# Fitting a minibinder to a MerR family regulator

How do you cover a greasy patch of protein when polar chemistry runs all around it? That is the problem at this site on a MerR family transcriptional regulator from Pseudomonadota. Leucines, valines and a tryptophan lie beside charged side chains and exposed backbone, and a binder has to accommodate them all.

Here is the target sequence: MRIGELAEACDVSRDTLRFYEQRGLIAARRTANGYRDYPVEMVQLITYIKTAQRLGFSLGEISQHVGGLWQTSDPDQSVTQLLQDKLALIERRIDELQQLRSELLQRLTTTCPLRA

And here is our starting binder, 92 residues long: SLNKDILIIAAIIAMYYARRNPGGLEKGVKRVEEYYEELKKAGELTEEVKKKFYRLFFLLFEKDPSLIEEIEDKELKEFLKKNEDKKEYYLQ

Predicted complex (target, then binder):
Amino acid sequence: MRIGELAEACDVSRDTLRFYEQRGLIAARRTANGYRDYPVEMVQLITYIKTAQRLGFSLGEISQHVGGLWQTSDPDQSVTQLLQDKLALIERRIDELQQLRSELLQRLTTTCPLRA
Amino acid sequence: SLNKDILIIAAIIAMYYARRNPGGLEKGVKRVEEYYEELKKAGELTEEVKKKFYRLFFLLFEKDPSLIEEIEDKELKEFLKKNEDKKEYYLQ
Repeated sequence: MRIGELAEACDVSRDTLRFYEQRGLIAARRTANGYRDYPVEMVQLITYIKTAQRLGFSLGEISQHVGGLWQTSDPDQSVTQLLQDKLALIERRIDELQQLRSELLQRLTTTCPLRA
Repeated sequence: SLNKDILIIAAIIAMYYARRNPGGLEKGVKRVEEYYEELKKAGELTEEVKKKFYRLFFLLFEKDPSLIEEIEDKELKEFLKKNEDKKEYYLQ
């Protein structure tokens, strides 16, 4: 498919696709007629990239992961490790926010004793 | 299932990187076949999934047609050879 069709299929801008291409995450092939053609598999790859971005992975992290999948014969373990590492980061952030929440609640109850 | 989706995306990545790295085409064919065989063993190799893998193989063979001889699964190799003249059906 051409870049415009790919953009529509993935619900992204052409500038986003050019950015992905610059990062080496997608590439076109040349047809016998010499124009650029993106295999339909790029839709699945872009959808995978978008899902990872929504889960909080940076494009740098995604690029390293995709390159890592090429290096390994165990893709399930690679994805599992990636998700476990992200989950650990999220759990630490939840703990930090819970501490902040507790500090705010304590301040509301101890510094304003006349609350109704 | 999650394992099926992981194997399919890994196969797409293997095809993609193999096509971009001339020294990687044999590795790419081996990886794609490994994932095909894992899906076959798991009973996840539906007709839709088979068509996806036939496309991946034909995209790899586009760069080097001799790579079809690297296929170890005899049934798969024979199917791909019989359908080489119909590859545009799979590459749509």

Every structure and every verdict on binding here comes from computation, not measurement. We compare each mutant with the baseline, meaning the best design so far.

## The first helix and the surface beneath it

We begin with R20P. The binder's R20 sits in its first helix and only grazes the target's G24, I26 and A27. With this replacement, predicted affinity falls sharply, and no reliable pose emerges. So light a contact seems unlikely to explain the loss. Proline lacks an amide hydrogen and restricts the backbone, so it probably disturbs the helix itself.

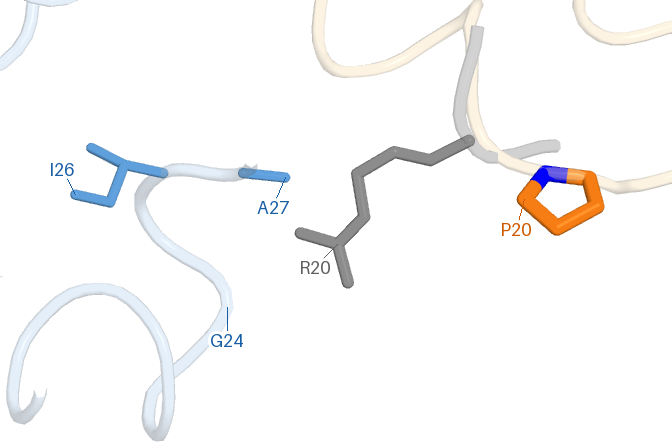
R20P laid onto the baseline pose near target G24, I26 and A27, with the old side chain in gray, the new one in orange and target residues in blue. In every panel, a dashed line is a polar contact in that particular model; the description keeps to bonds found in a majority of the models.

Next comes Y17D, at a binder tyrosine that lies against the target's V66, G67 and W70. This mutant is predicted to perform far worse than the baseline, and the model cannot place it with confidence. We have traded a broad ring for a short, charged group, which probably covers little of this nonpolar patch and is costly to pull out of water.

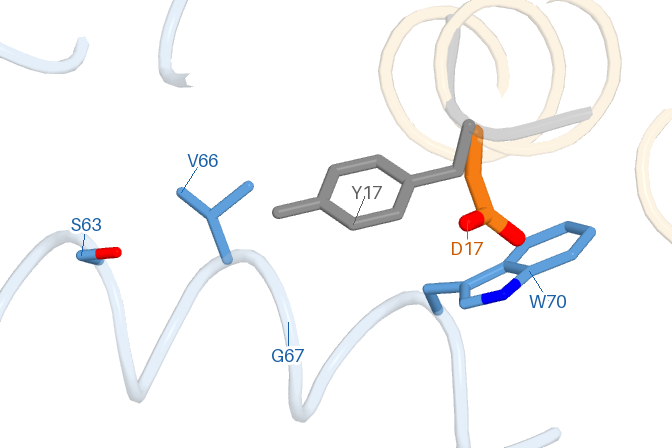
Y17D laid onto the baseline pose, with target S63, V66, G67 and W70.

Near the start of the helix, the binder's I6 rests on target P75, D76 and V79. Carrying I6V, the binder is expected to attach less firmly. It also docks differently, with V6 against the target's A27, A28 and P39. The contacts don't explain why removing one carbon should move the whole binder, so be careful about reading this as a rule on size.

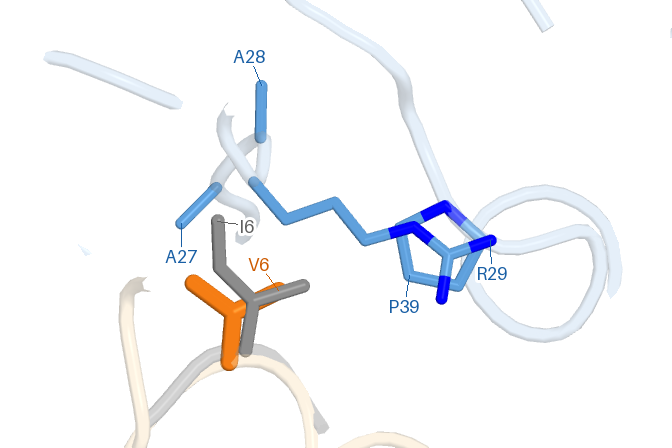
I6V, with the earlier binder laid onto the mutant's pose, beside target A27, A28, R29 and P39.

Now consider I13L. In the middle of the helix, the binder's I13 meets the target's L45 and V66. The replacement brings a steep drop in predicted affinity and leaves no trustworthy pose. Leucine has the same atoms as isoleucine but branches farther from the backbone, so a plausible reading is that it puts bulk where the target has no room.

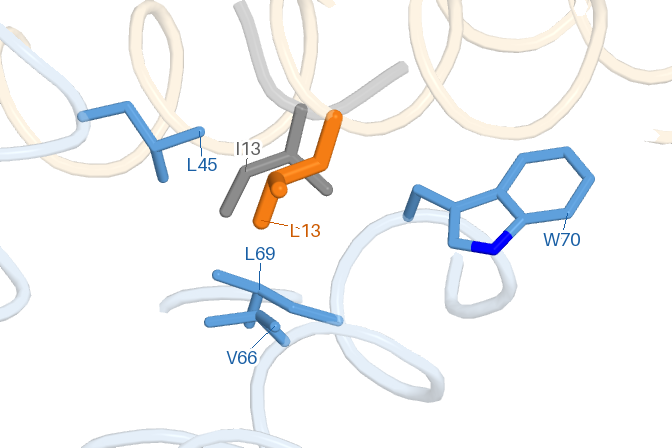
I13L among target L45, V66, L69 and W70.

At the same position, I13A shortens the side chain facing target L45 and V66 to a methyl group. In the prediction, this mutant performs on par with the baseline. A13 just brushes the target's V66 and W70, while the binder's Y35 gains a hydrogen bond to the backbone of target L69, which may compensate. Leaving space here seems easier than filling it with a different shape. We keep isoleucine.

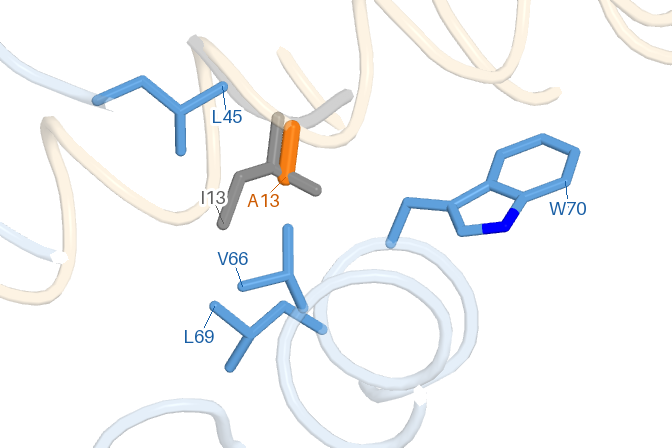
I13A with target L45, V66, L69 and W70.

One turn back, the binder's I9 sits against target Q44, L45 and Y48. Carrying I9G, the binder is predicted to attach much less firmly. Glycine makes no lasting contact, although the binder's I13 now reaches target W70. We have probably paid twice, by removing a hydrophobic contact and by making the helix more flexible.

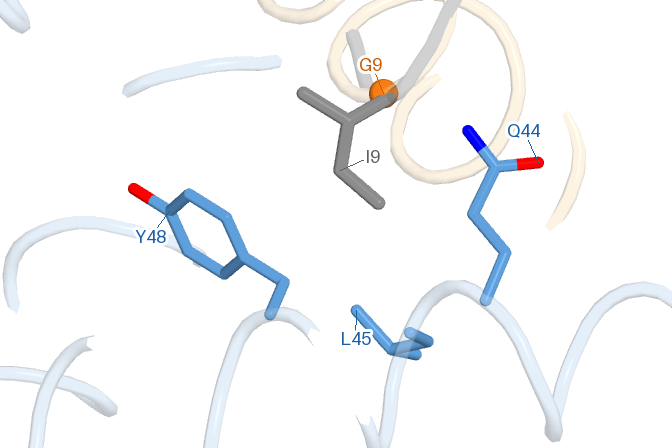
I9G beside target Q44, L45 and Y48.

Then we have Y16F. The binder's Y16 nestles among target L25, I26, A27 and M42, and hydrogen-bonds to the backbone of G24 and I26. Computed affinity falls a long way. The pose shifts, F16 ends up against the target's E41 and W70, and the binder's Y17 loses target G67. Only the hydroxyl has gone, which suggests that it helps an aromatic ring sit favorably in this pocket.

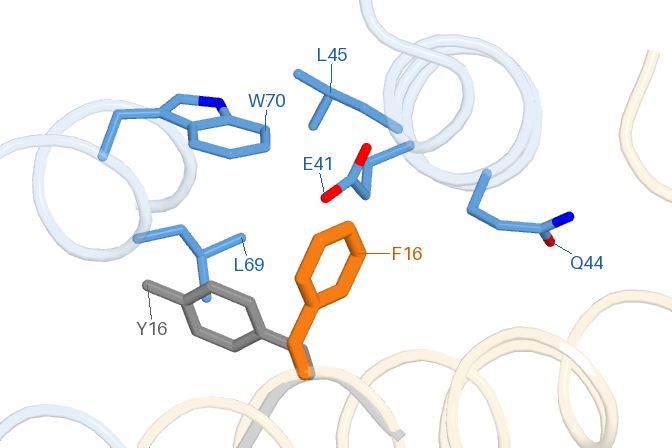
Y16F, with the earlier binder laid onto the mutant's pose, near target E41, Q44, L45, L69 and W70.

## From the amino terminus toward W70

Out at the tip of the first helix, the binder's N3 makes only glancing contact with target D76. The N3R mutant is predicted to outperform the baseline. R3 still only skims D76, but elsewhere the binder's L59 gains contact with target P39, and its E62 with target R29. A positive charge near an aspartate may help at a distance, though no salt bridge appears and the contacts leave the cause open. N3R joins the baseline.

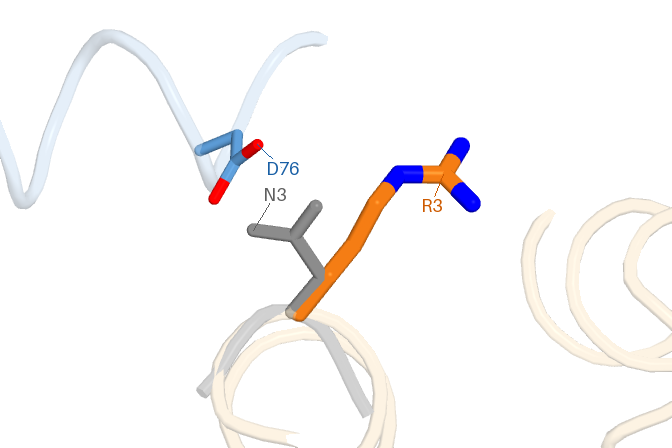
N3R near target D76.

We return to the binder's I9, which in this baseline touches target L45 and Y48. Carrying I9E, the binder is expected to hold on far less firmly, and no dependable pose is found. The likely trouble is that a carboxylate pressed against leucine and an aromatic ring gives up water without gaining a positive partner.

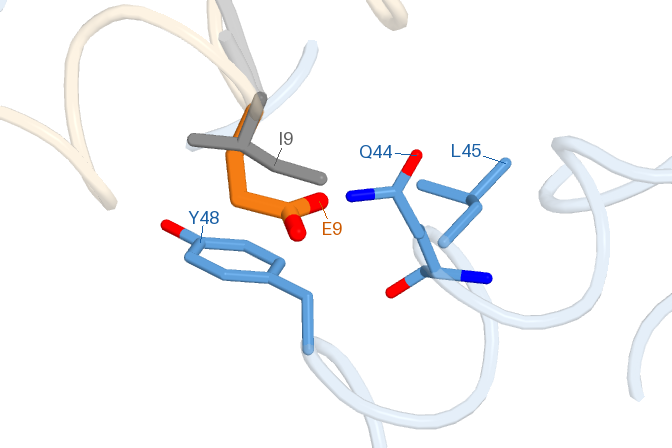
I9E with target Q44, L45 and Y48.

What about A14I, where the binder's small alanine lies against target W70? Predicted affinity drops heavily. I14 still touches W70, but the binder's I9 trades target L45 for Q44, its Y16 loses target L25, and its E62 no longer packs against target R29. I would infer that the larger, branched side chain acts as a wedge, unsettling contacts well beyond its own.

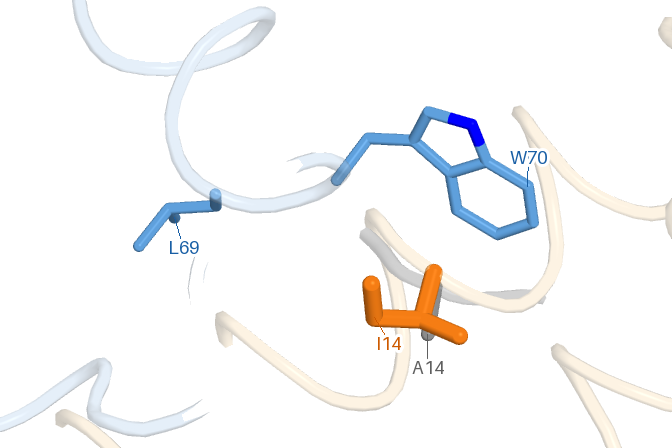
A14I beside target L69 and W70.

## The pocket lined by L25 and M42

Take Y16M. Remember that the binder's tyrosine contacts target L25, I26, A27 and M42, with hydrogen bonds to the backbone of G24 and I26. The model has this mutant performing better than the baseline. M16 gives up those hydrogen bonds, keeps the packing partners and adds target L45. Meanwhile the binder's I9 exchanges target L45 for Q44, and its R55 loses target V40.

So the hydrogen bonds are dispensable, given a suitable side chain. Flexible methionine can probably follow the pocket's nonpolar lining in a way a rigid ring cannot. The baseline now carries N3R and Y16M.

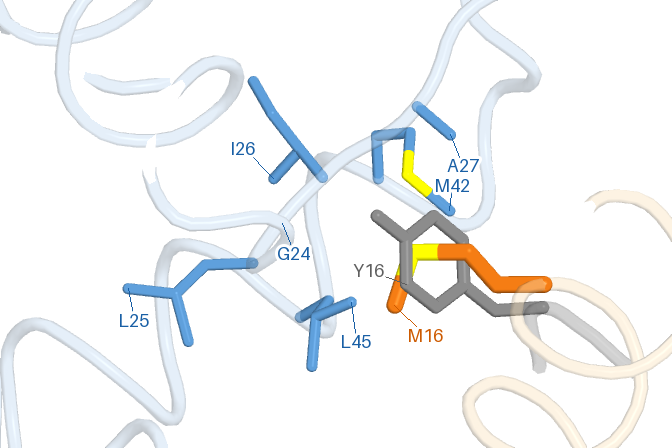
Y16M among target G24, L25, I26, A27, M42 and L45.

From here, M16F replaces the methionine that contacts target L25, I26, A27, M42 and L45. The binder is predicted to attach less firmly. This time F16 stays in the pocket, gaining target G24 but losing L45. The binder's I9 moves from target Q44 back to L45, and its M15 picks up target E41. Phenylalanine has now lost to both tyrosine and methionine, perhaps because it offers neither the polar anchor of one nor the flexibility of the other.

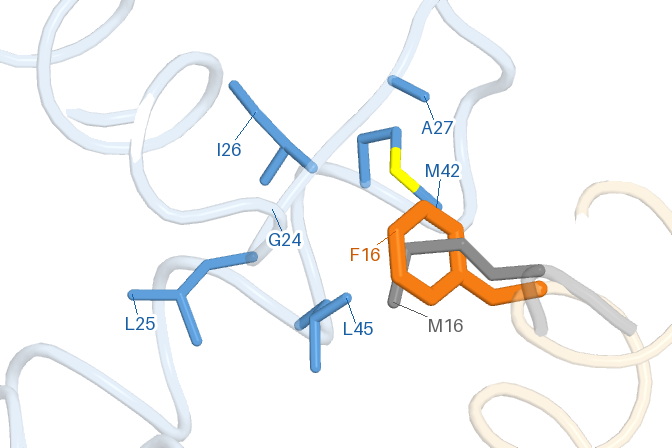
M16F among target G24, L25, I26, A27, M42 and L45.

## The stretch facing Y48 and V79

With I9Y, we put a ring where the binder's isoleucine now meets target Q44 and Y48. Predicted affinity falls. Y9 keeps only Y48, and the binder's K52 loses its hydrogen bond to target Q44. Taken with glycine and glutamate, this suggests that position 9 suits a hydrophobic side chain of moderate size.

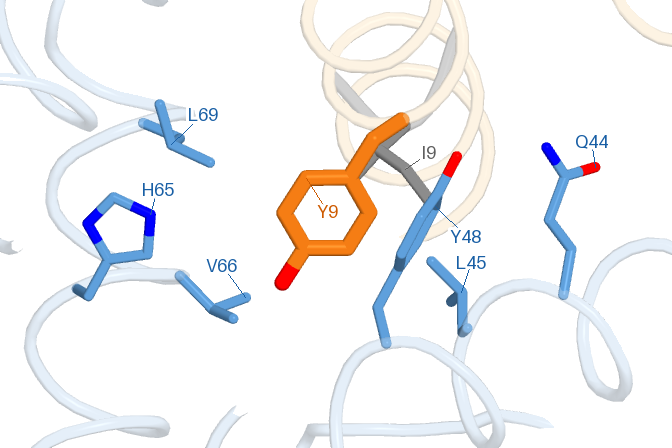
I9Y with target Q44, L45, Y48, H65, V66 and L69.

One turn away, I6A trims the binder residue that rests on target P75 and V79. This mutant's computed performance is about level with the baseline. A6 retains V79, the binder's L2 reaches target V79 and L83, and its L7 meets target P75, while its A18 loses target W70. The neighboring leucines appear to cover for the missing bulk, so size alone is unlikely to explain the earlier valine result, though the baseline has changed since then. Isoleucine stays.

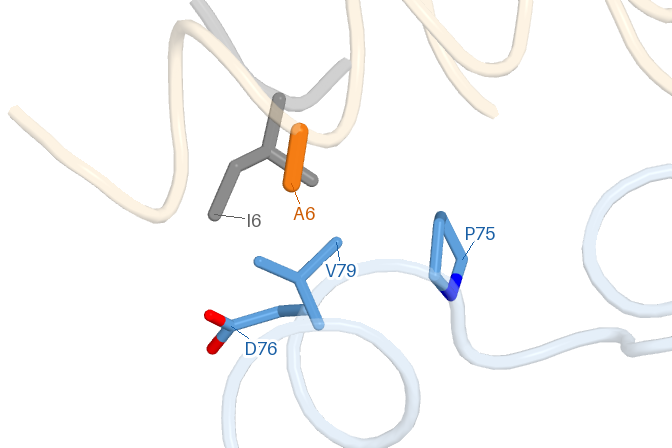
I6A near target P75, D76 and V79.

## Contacts from the other helices

In the binder's sixth helix, L91 lies just within reach of target R29. Carrying L91V, the binder is expected to attach about as firmly as before. Valine makes the same faint contact, so this position probably contributes little with either residue. We leave the baseline alone.

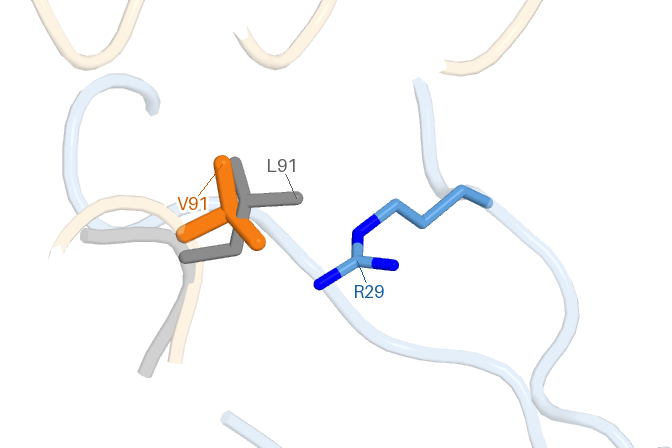
L91V near target R29.

In the second helix, E34R reverses the charge of a binder residue that hardly touches target S73. Predicted affinity holds roughly steady. R34 now leans on S73 and hydrogen-bonds to its backbone, but the binder's R31 loses S73 and its A18 loses target W70. The gains and losses may simply cancel, and the replacement is not kept.

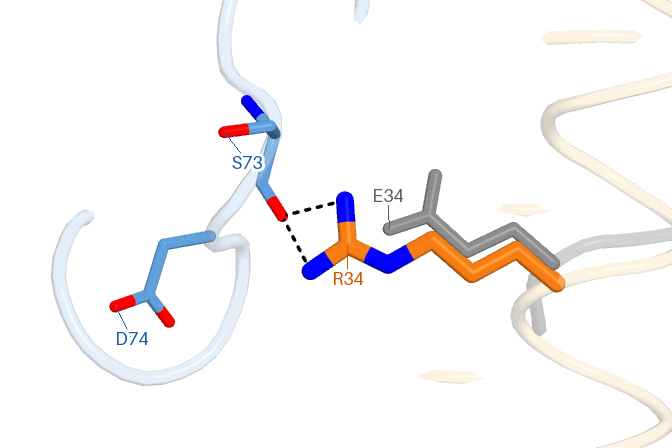
E34R beside target S73 and D74.

Nearby, the binder's R31 hydrogen-bonds to the backbone of target W70 and T72, and lies against T72 and S73. The R31M mutant is predicted to perform much like the baseline. M31 loses those interactions and settles against W70 instead. Hydrogen bonds at an exposed edge compete with water, so a nonpolar contact may be a fair exchange. The baseline keeps arginine.

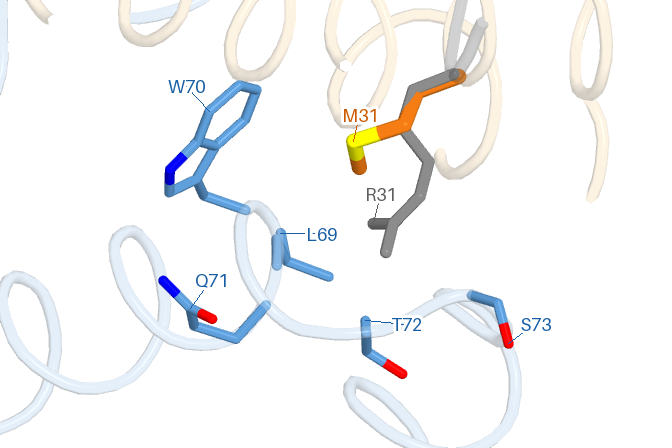
R31M with target L69, W70, Q71, T72 and S73.

## The interface as a whole

The best design carries N3R and Y16M. It is predicted to bind far better than the starting design, and its interface is modelled with confidence.

Here is its sequence: SLRKDILIIAAIIAMMYARRNPGGLEKGVKRVEEYYEELKKAGELTEEVKKKFYRLFFLLFEKDPSLIEEIEDKELKEFLKKNEDKKEYYLQ

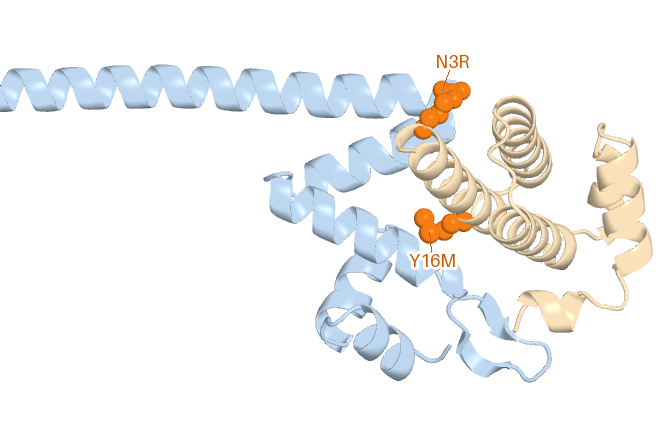
The whole final complex, with the target in pale blue, the binder in pale orange and the side chains that differ from the start as orange spheres.

So what does this target want? The predictions favor an intact first helix with a carefully shaped nonpolar face. On the binder, that means isoleucine at 9 against target Q44 and Y48, a small alanine at 14 against W70, and tyrosine at 17 across V66, G67 and W70. At 16 they favor flexible methionine, reaching from the target's L25 to its M42 and L45. Binder positions 6 and 13 accept isoleucine or alanine, and arginine is preferred to asparagine at 3, near target D76.

Around that core, the model pairs the binder's R55 with target E41 and its E62 with target R29, though neither salt bridge is tested by a replacement. Binder positions 31, 34 and 91 tolerate the changes tried.

The predictions argue against proline at binder position 20, acidic residues at 9 or 17, glycine or tyrosine at 9, and added bulk at 14. They also warn against assuming that a similar side chain is a safe one: valine at 6, leucine at 13 and phenylalanine at 16 all lower predicted binding.